# Designing a nanobody against a Paenibacillus YolD-like protein

The target is a YolD-like family protein from Paenibacillus: MYAVPKPGKKTKSSRPSRDDFELQELAEKLEEAKESNARLNLTVWRMPEQVQGTIDKLDPGTQRVHIQTRFDGMLKVPFIDILSAERVE

The starting nanobody, numbered sequentially rather than by an antibody scheme: QVQLVESGGGLVQPRGSLRLSCAASGFTLSDFFVSWYRQAPGKEREMVSTILLLFGVTNYSDSVKGRFTISRDNAKNTVYLHMNSLKPEDTAVYYCNARKRNVNPWGQGTQVTVSS

Computed backbone of the complex, before any changes:
Amino acid sequence: MYAVPKPGKKTKSSRPSRDDFELQELAEKLEEAKESNARLNLTVWRMPEQVQGTIDKLDPGTQRVHIQTRFDGMLKVPFIDILSAERVE
Amino acid sequence: QVQLVESGGGLVQPRGSLRLSCAASGFTLSDFFVSWYRQAPGKEREMVSTILLLFGVTNYSDSVKGRFTISRDNAKNTVYLHMNSLKPEDTAVYYCNARKRNVNPWGQGTQVTVSS
Repeated sequence: MYAVPKPGKKTKSSRPSRDDFELQELAEKLEEAKESNARLNLTVWRMPEQVQGTIDKLDPGTQRVHIQTRFDGMLKVPFIDILSAERVE
Repeated sequence: QVQLVESGGGLVQPRGSLRLSCAASGFTLSDFFVSWYRQAPGKEREMVSTILLLFGVTNYSDSVKGRFTISRDNAKNTVYLHMNSLKPEDTAVYYCNARKRNVNPWGQGTQVTVSS
């Protein structure tokens, strides 16, 4: 029988699910931002704060996105862990 | 002119295997969202398997999970559907679709018939 977590109890988090269309839209946003060198605010699963930066590389071999940040260097983040991306300004 | 062409369908015995191909011409598939659908007579079209080609993210319907595998060959600009352990209920016309932004071609379909 499938159990539902009770209110007020902290449970193990899981990555929010996205359907294939949502994932393709995210991929297109990242590709467009890389082409235009746009700065993005990215929400990344299990990171407490948003990541702000530009896209340096979309790496299909490792399935990671390379994000150049202003102050924290290059971050290499699994594509599937990126929950949202919005342009700055 | 953008075009998708399916091939590889045919008549096969139960528990047999087939490989379908979806070849693109007039554009490069490598960052498209590619889907295989199927439609049996008198039924609605249903999703079978998908691949987000930019990062290789795949998905399968419950009815085919574990039996079918989607893959790609970028050098041939082609996506494949490897179908194993085929059943009579897999009999349908199989279509591929590729989608990126407002580019959304469909193939003409290829018939798969699994004899009972």

All structures and changes in binding here come from computation, not measurement.

## R101->F

In the nanobody's CDR3 loop, R101 makes a salt bridge to target E32 and a backbone hydrogen bond to target E28. Phenylalanine is predicted to impair binding relative to the starting design, our first reference. It keeps the backbone bond and rests against both glutamates, but that probably cannot replace the charge pairing.

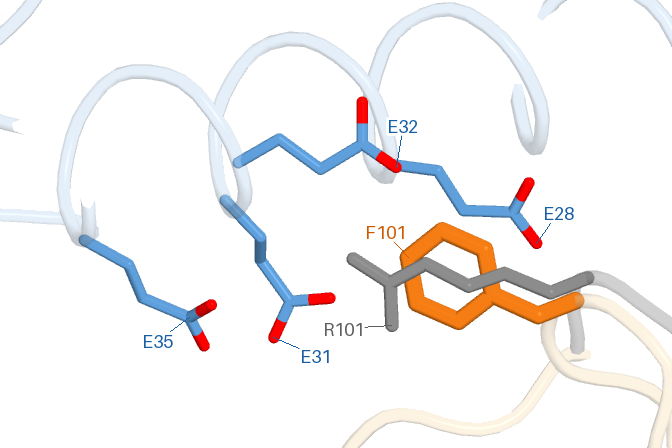
R101->F near target E28, E31, E32 and E35, with the old side chain gray, the new one orange and target residues blue. In every panel, a dashed line is a polar contact in that particular model; a bond that most other predictions lack is treated as absent in the text.

## L54->F

L54 in CDR2 only grazes target A27, E31, L58 and P60. Phenylalanine here is predicted to impair binding severely. The variant has no reliable docked structure, so crowding by the ring is only a guess.

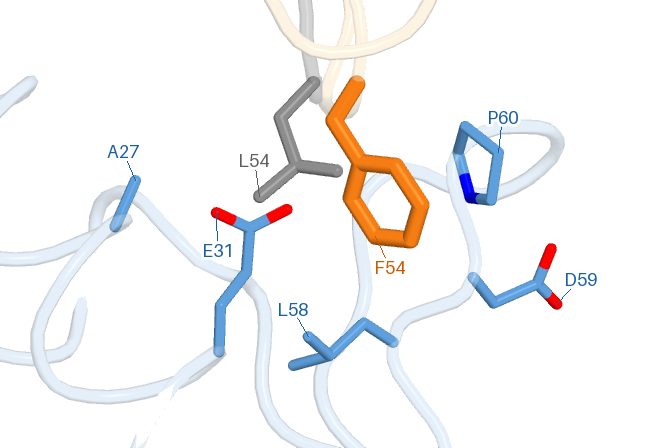
L54->F beside target A27, E31, L58 and P60.

## F33->Y

F33 in CDR1 lies against target D20 and Q24. With tyrosine, predicted binding is essentially unchanged. The ring keeps those neighbors and adds target F21, to no apparent benefit.

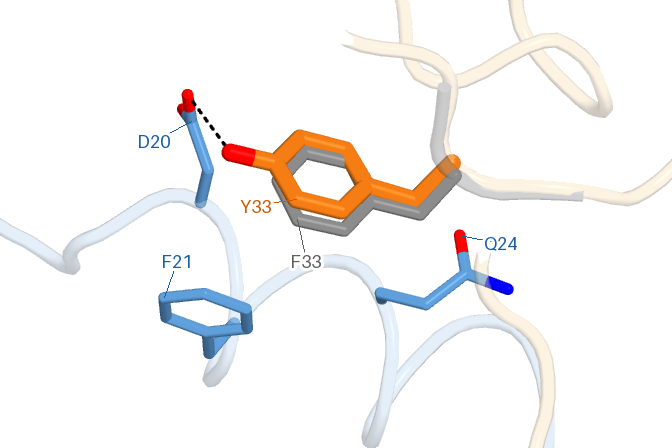
F33->Y with target D20, F21 and Q24.

## R101->K

This variant puts lysine in place of the CDR3 arginine paired with target E32. Binding is predicted to hold steady. The salt bridge and backbone bond both survive, suggesting that either positive side chain serves.

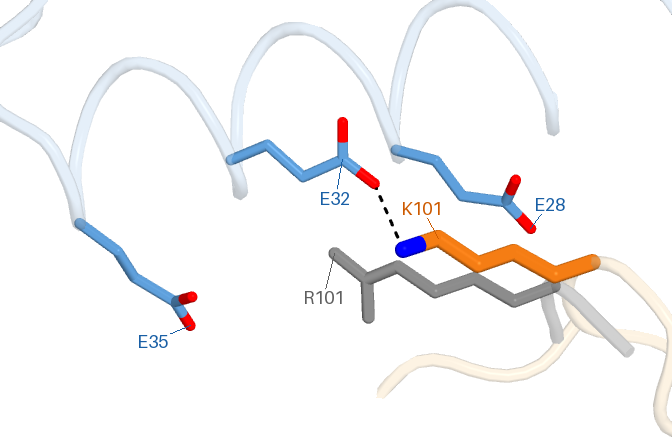
R101->K with target E28, E32 and E35.

## L52->W

CDR2's L52 nestles against target L23, Q24 and F79. Tryptophan is predicted to impair binding sharply. No dependable complex emerges, perhaps because the indole is too large for this space.

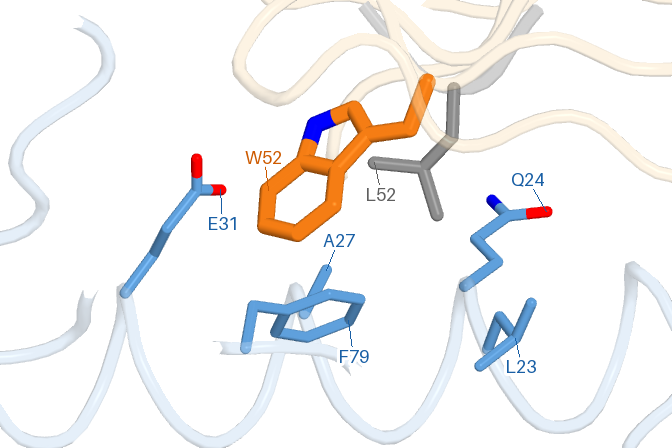
L52->W among target L23, Q24, A27 and F79.

## R99->A

R99 in CDR3 leans on target F21. Trimming it to alanine is predicted to impair binding greatly. Alanine merely brushes target Q24, and although CDR2 gains some packing, binder F55 loses its backbone bond to target Q63. Arginine's reach to the aromatic ring probably matters.

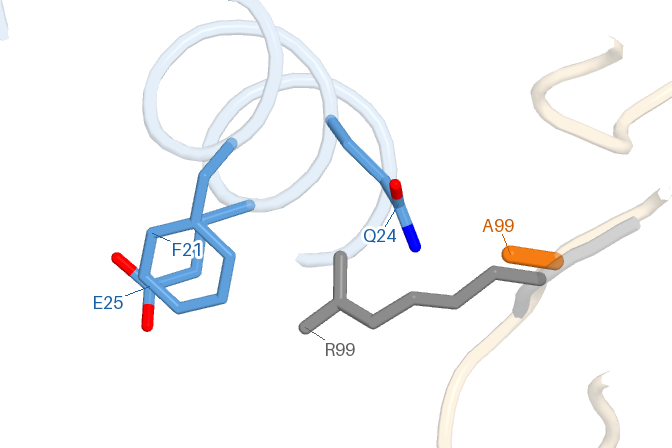
R99->A near target F21, Q24 and E25.

## R101->S

Serine replaces binder R101, the partner of target E32. This is predicted to impair binding strongly. At this position only the backbone bond to target E28 remains; serine seems too short to supply either a polar contact or packing.

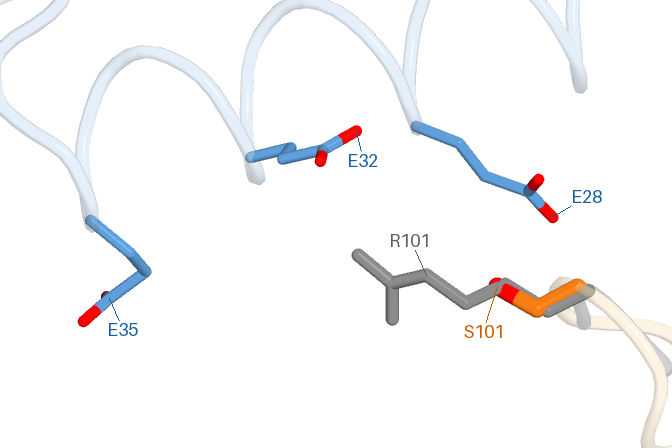
R101->S facing target E28, E32 and E35.

## N59->Y

N59 in CDR2 makes only glancing contact with target D20. Tyrosine is predicted to impair binding badly. The variant cannot be placed with confidence, and the faint original contact does not explain so large a loss.

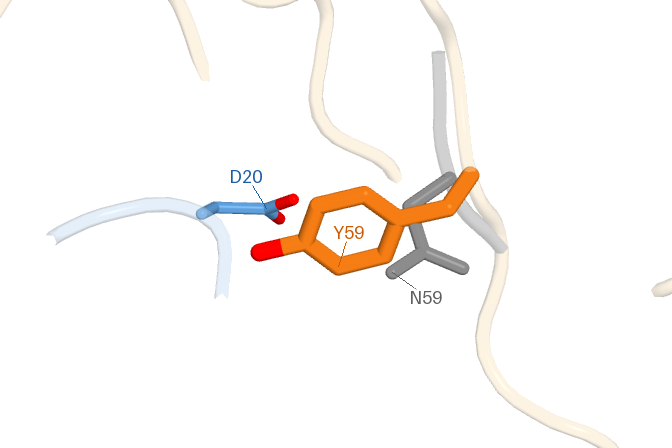
N59->Y near target D20, overlaid on the reference's pose.

## L52->I

Binder L52, which contacts target L23, Q24 and F79, becomes its isomer isoleucine. The substitution is predicted to improve binding, and this variant becomes the reference. I52 retains packing only with target L23, so contacts do not explain the gain. Branching nearer the backbone may steady CDR2.

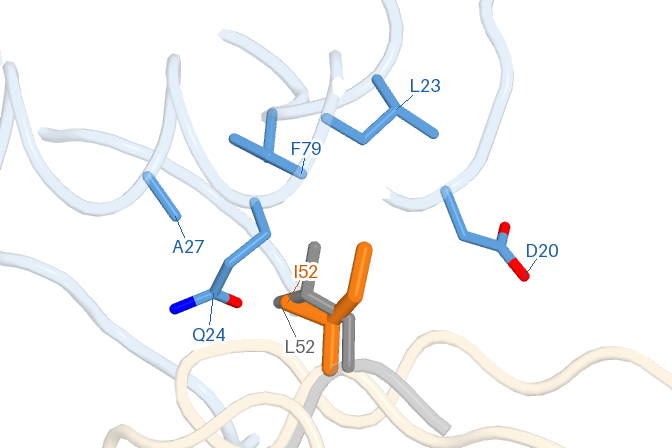
L52->I with target L23, Q24 and F79.

## K100->H

K100 in CDR3 rests on target E28 and forms a salt bridge with target E31. Histidine leaves predicted binding about level, so lysine stays. H100 hydrogen-bonds to E31 instead, while binder R101 gains salt bridges to target E31 and E35, possibly compensating.

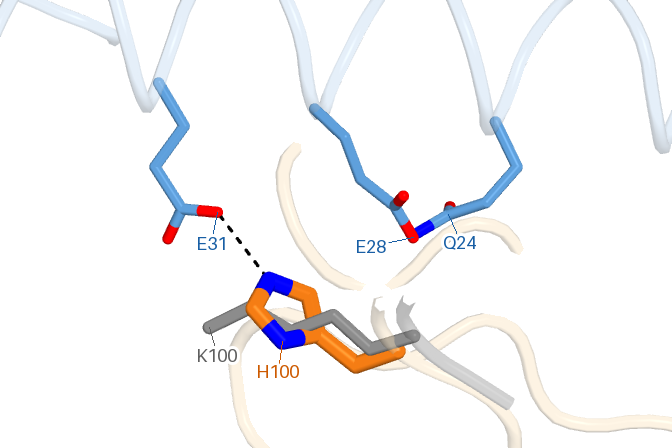
K100->H with target Q24, E28 and E31.

## G56->L

G56 in CDR2 makes a backbone hydrogen bond to target Q63. Leucine is predicted to improve binding and joins I52 in the reference. The bond persists, the new side chain meets target P60, and binder R101 gains packing against target E32. Covering proline's nonpolar ring is a plausible source of the benefit.

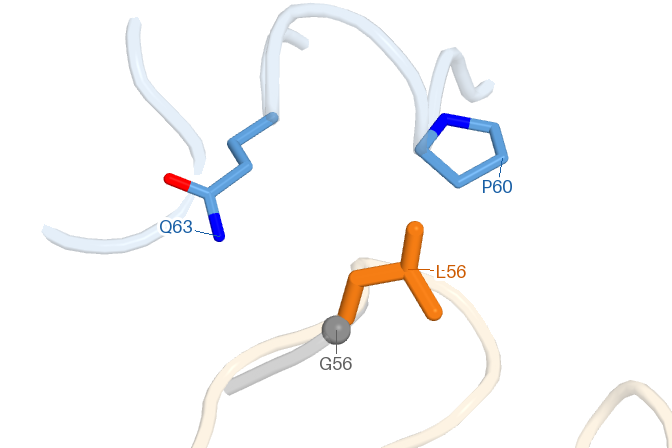
G56->L beside target P60 and Q63.

## F32->Y

CDR1's F32 scarcely reaches target Q24. Adding a hydroxyl to make tyrosine is predicted to impair binding heavily. Y32 has no consistent target contact; binder K100 loses its packing against target E28, while binder L54 gains target L58. The effect may be indirect, through the shape of the loops.

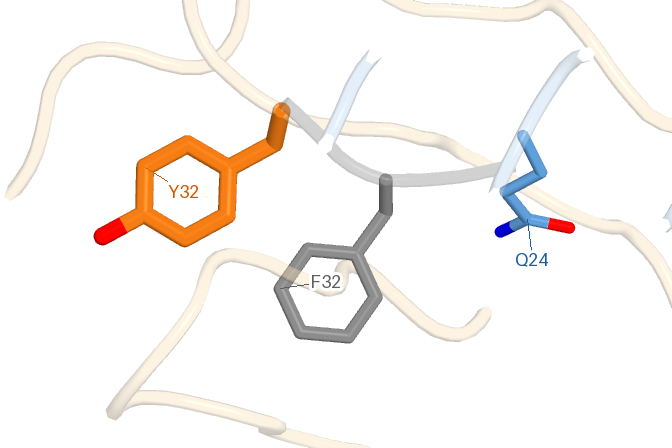
F32->Y near target Q24.

## I52->L

Binder I52, resting on target L23, returns to leucine, now with L56 present. The reversal is predicted to impair binding dramatically. No trustworthy pose is found, although the starting design docked with leucine, so the preference for isoleucine may be stronger in the altered loop.

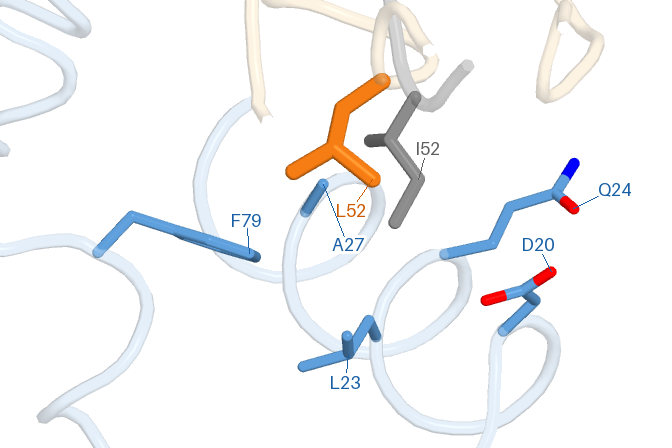
I52->L among target L23, Q24 and F79.

## K100->H with L56 present

Histidine again replaces binder K100, which still contacts target E28 and E31. Predicted binding hardly shifts, and the reference stands. A hydrogen bond replaces the salt bridge to E31, while binder R101 trades target E32 for E31 and E35, apparently an even exchange.

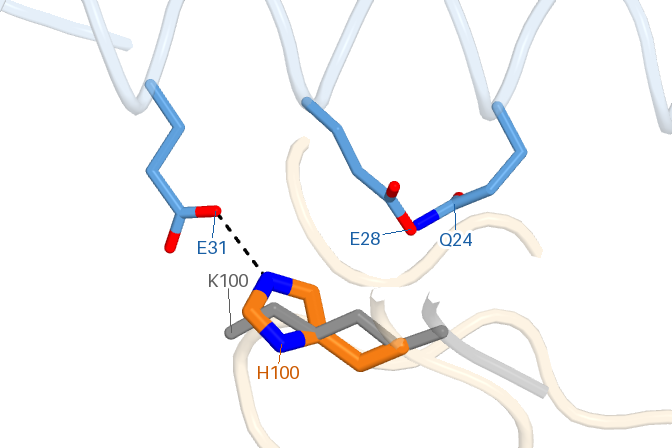
K100->H beside target Q24, E28 and E31.

## L54->F with I52 and L56 present

Binder L54 now sits against target A27 and E31. Phenylalanine is again predicted to impair binding severely. With no convincing complex in either background, the ring itself seems a poor fit.

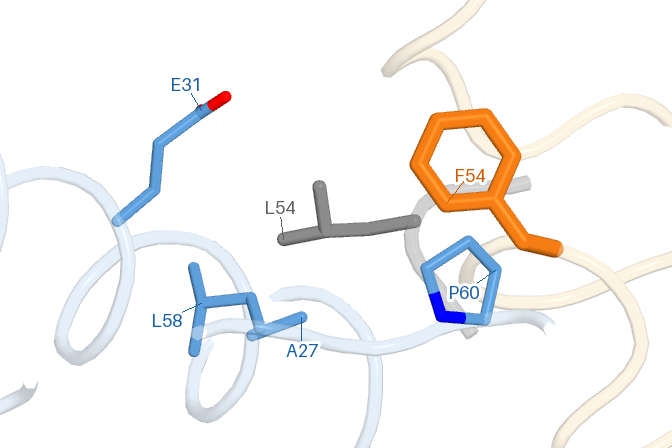
L54->F overlaid on the reference's pose, near target A27, E31, L58 and P60.

## L54->Q, F55->Y and R99->N

Glutamine replaces binder L54 beside target A27 and E31, and asparagine replaces binder R99 on target F21. Tyrosine replaces binder F55, which lies among target A27, L30, L58, Q63, V65 and F79. Together they are predicted to impair binding greatly. No reliable pose results. Polar groups may be costly in this largely hydrophobic patch, and asparagine may fall short of F21, but no single substitution can be blamed.

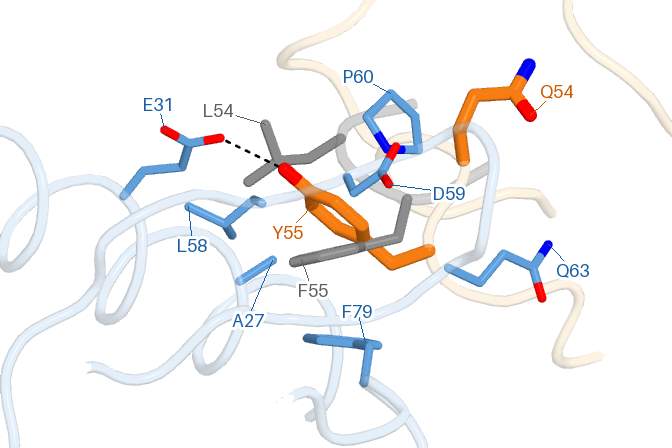
F55->Y and L54->Q with target A27, E31, L58, Q63 and F79.

## R101->L

Binder R101, still paired with target E32, becomes leucine. This variant is predicted to impair binding. Leucine keeps the backbone bond to target E28 and lies against that residue, but loses E32. As with phenylalanine, nonpolar contact seems only a partial replacement.

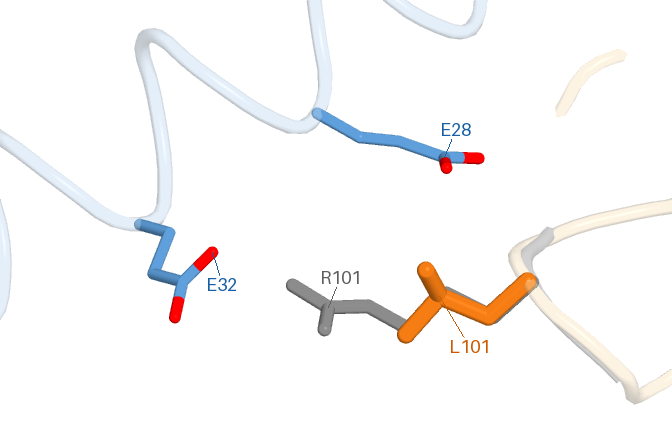
R101->L with target E28 and E32.

## D31->N, F33->L and K100->H

In CDR1, D31 makes a backbone bond to target Q24 and sits near the like-charged target E31, while F33 covers target D20, F21 and Q24. They become asparagine and leucine, and binder K100, paired with target E31, becomes histidine. The combination is predicted to improve binding and becomes the reference.

N31 and H100 both hydrogen-bond to target E31, L33 keeps the ring's neighbors, and binder R101 adds salt bridges to target E31 and E35. Relief of charge repulsion is a plausible reason. K100->H alone made little difference, but neither CDR1 substitution is isolated, so the credit belongs to the set.

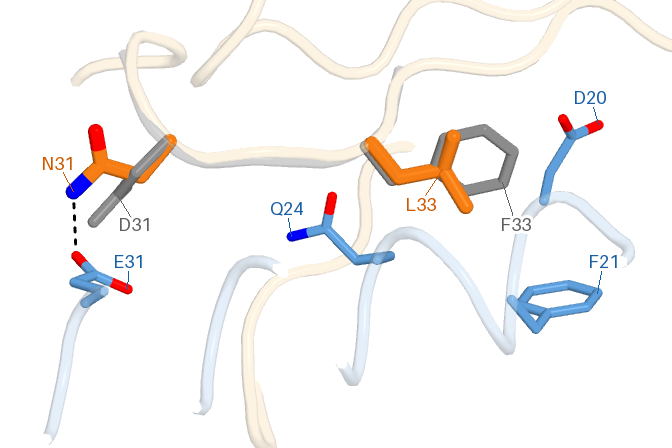
F33->L and D31->N with target D20, F21, Q24 and E31.

## R101->H

Binder R101 now forms salt bridges with target E31, E32 and E35. Histidine is predicted to leave binding much the same, and arginine is retained. H101 packs against and hydrogen-bonds to target E28 and E32, which may offset the lost bridges.

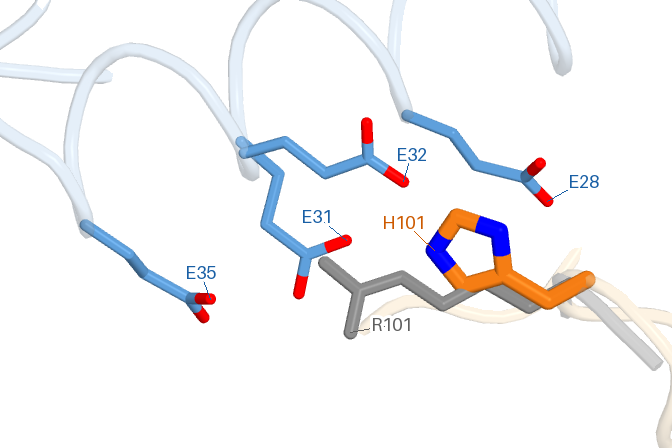
R101->H facing target E28, E31, E32 and E35.

## D31->N, F33->L, L52->I, G56->L and K100->H together

The best design carries these substitutions and is predicted to improve binding greatly over the start, with a confidently modelled interface: QVQLVESGGGLVQPRGSLRLSCAASGFTLSNFLVSWYRQAPGKEREMVSTIILLFLVTNYSDSVKGRFTISRDNAKNTVYLHMNSLKPEDTAVYYCNARHRNVNPWGQGTQVTVSS

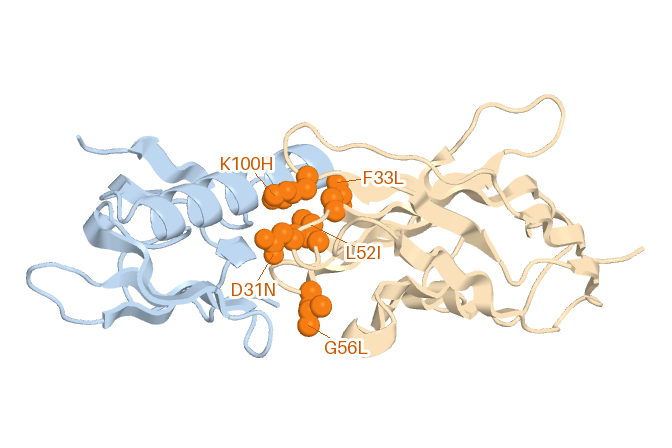
The final complex, with the target pale blue, the binder pale orange and substituted side chains as orange spheres.

## What this target wants from a binder

The predictions favor a hydrophobic, closely fitted CDR2. Binder F55 occupies the patch around target L30, L58, V65 and F79, supported by isoleucine at 52, leucine at 54 and valine at 57. Leucine at 56 covers target P60, while the loop's backbone bonds to target Q63. Nearby, binder T50 and N59 hydrogen-bond to target D20, and binder L33 and the long R99 meet target F21.

Along the target's acidic helix, from E28 to E35, the predictions favor positive or hydrogen-bonding partners. Arginine, lysine or histidine serves at binder position 101, and lysine or histidine at 100. Neutral N31 is favored in combination with L33 and H100.

The binder changes they discourage are tryptophan or leucine at 52, phenylalanine at 54, tyrosine at 32 or 59, alanine at 99, and short or nonpolar side chains at 101. Even a position that scarcely meets the target may not tolerate a larger residue.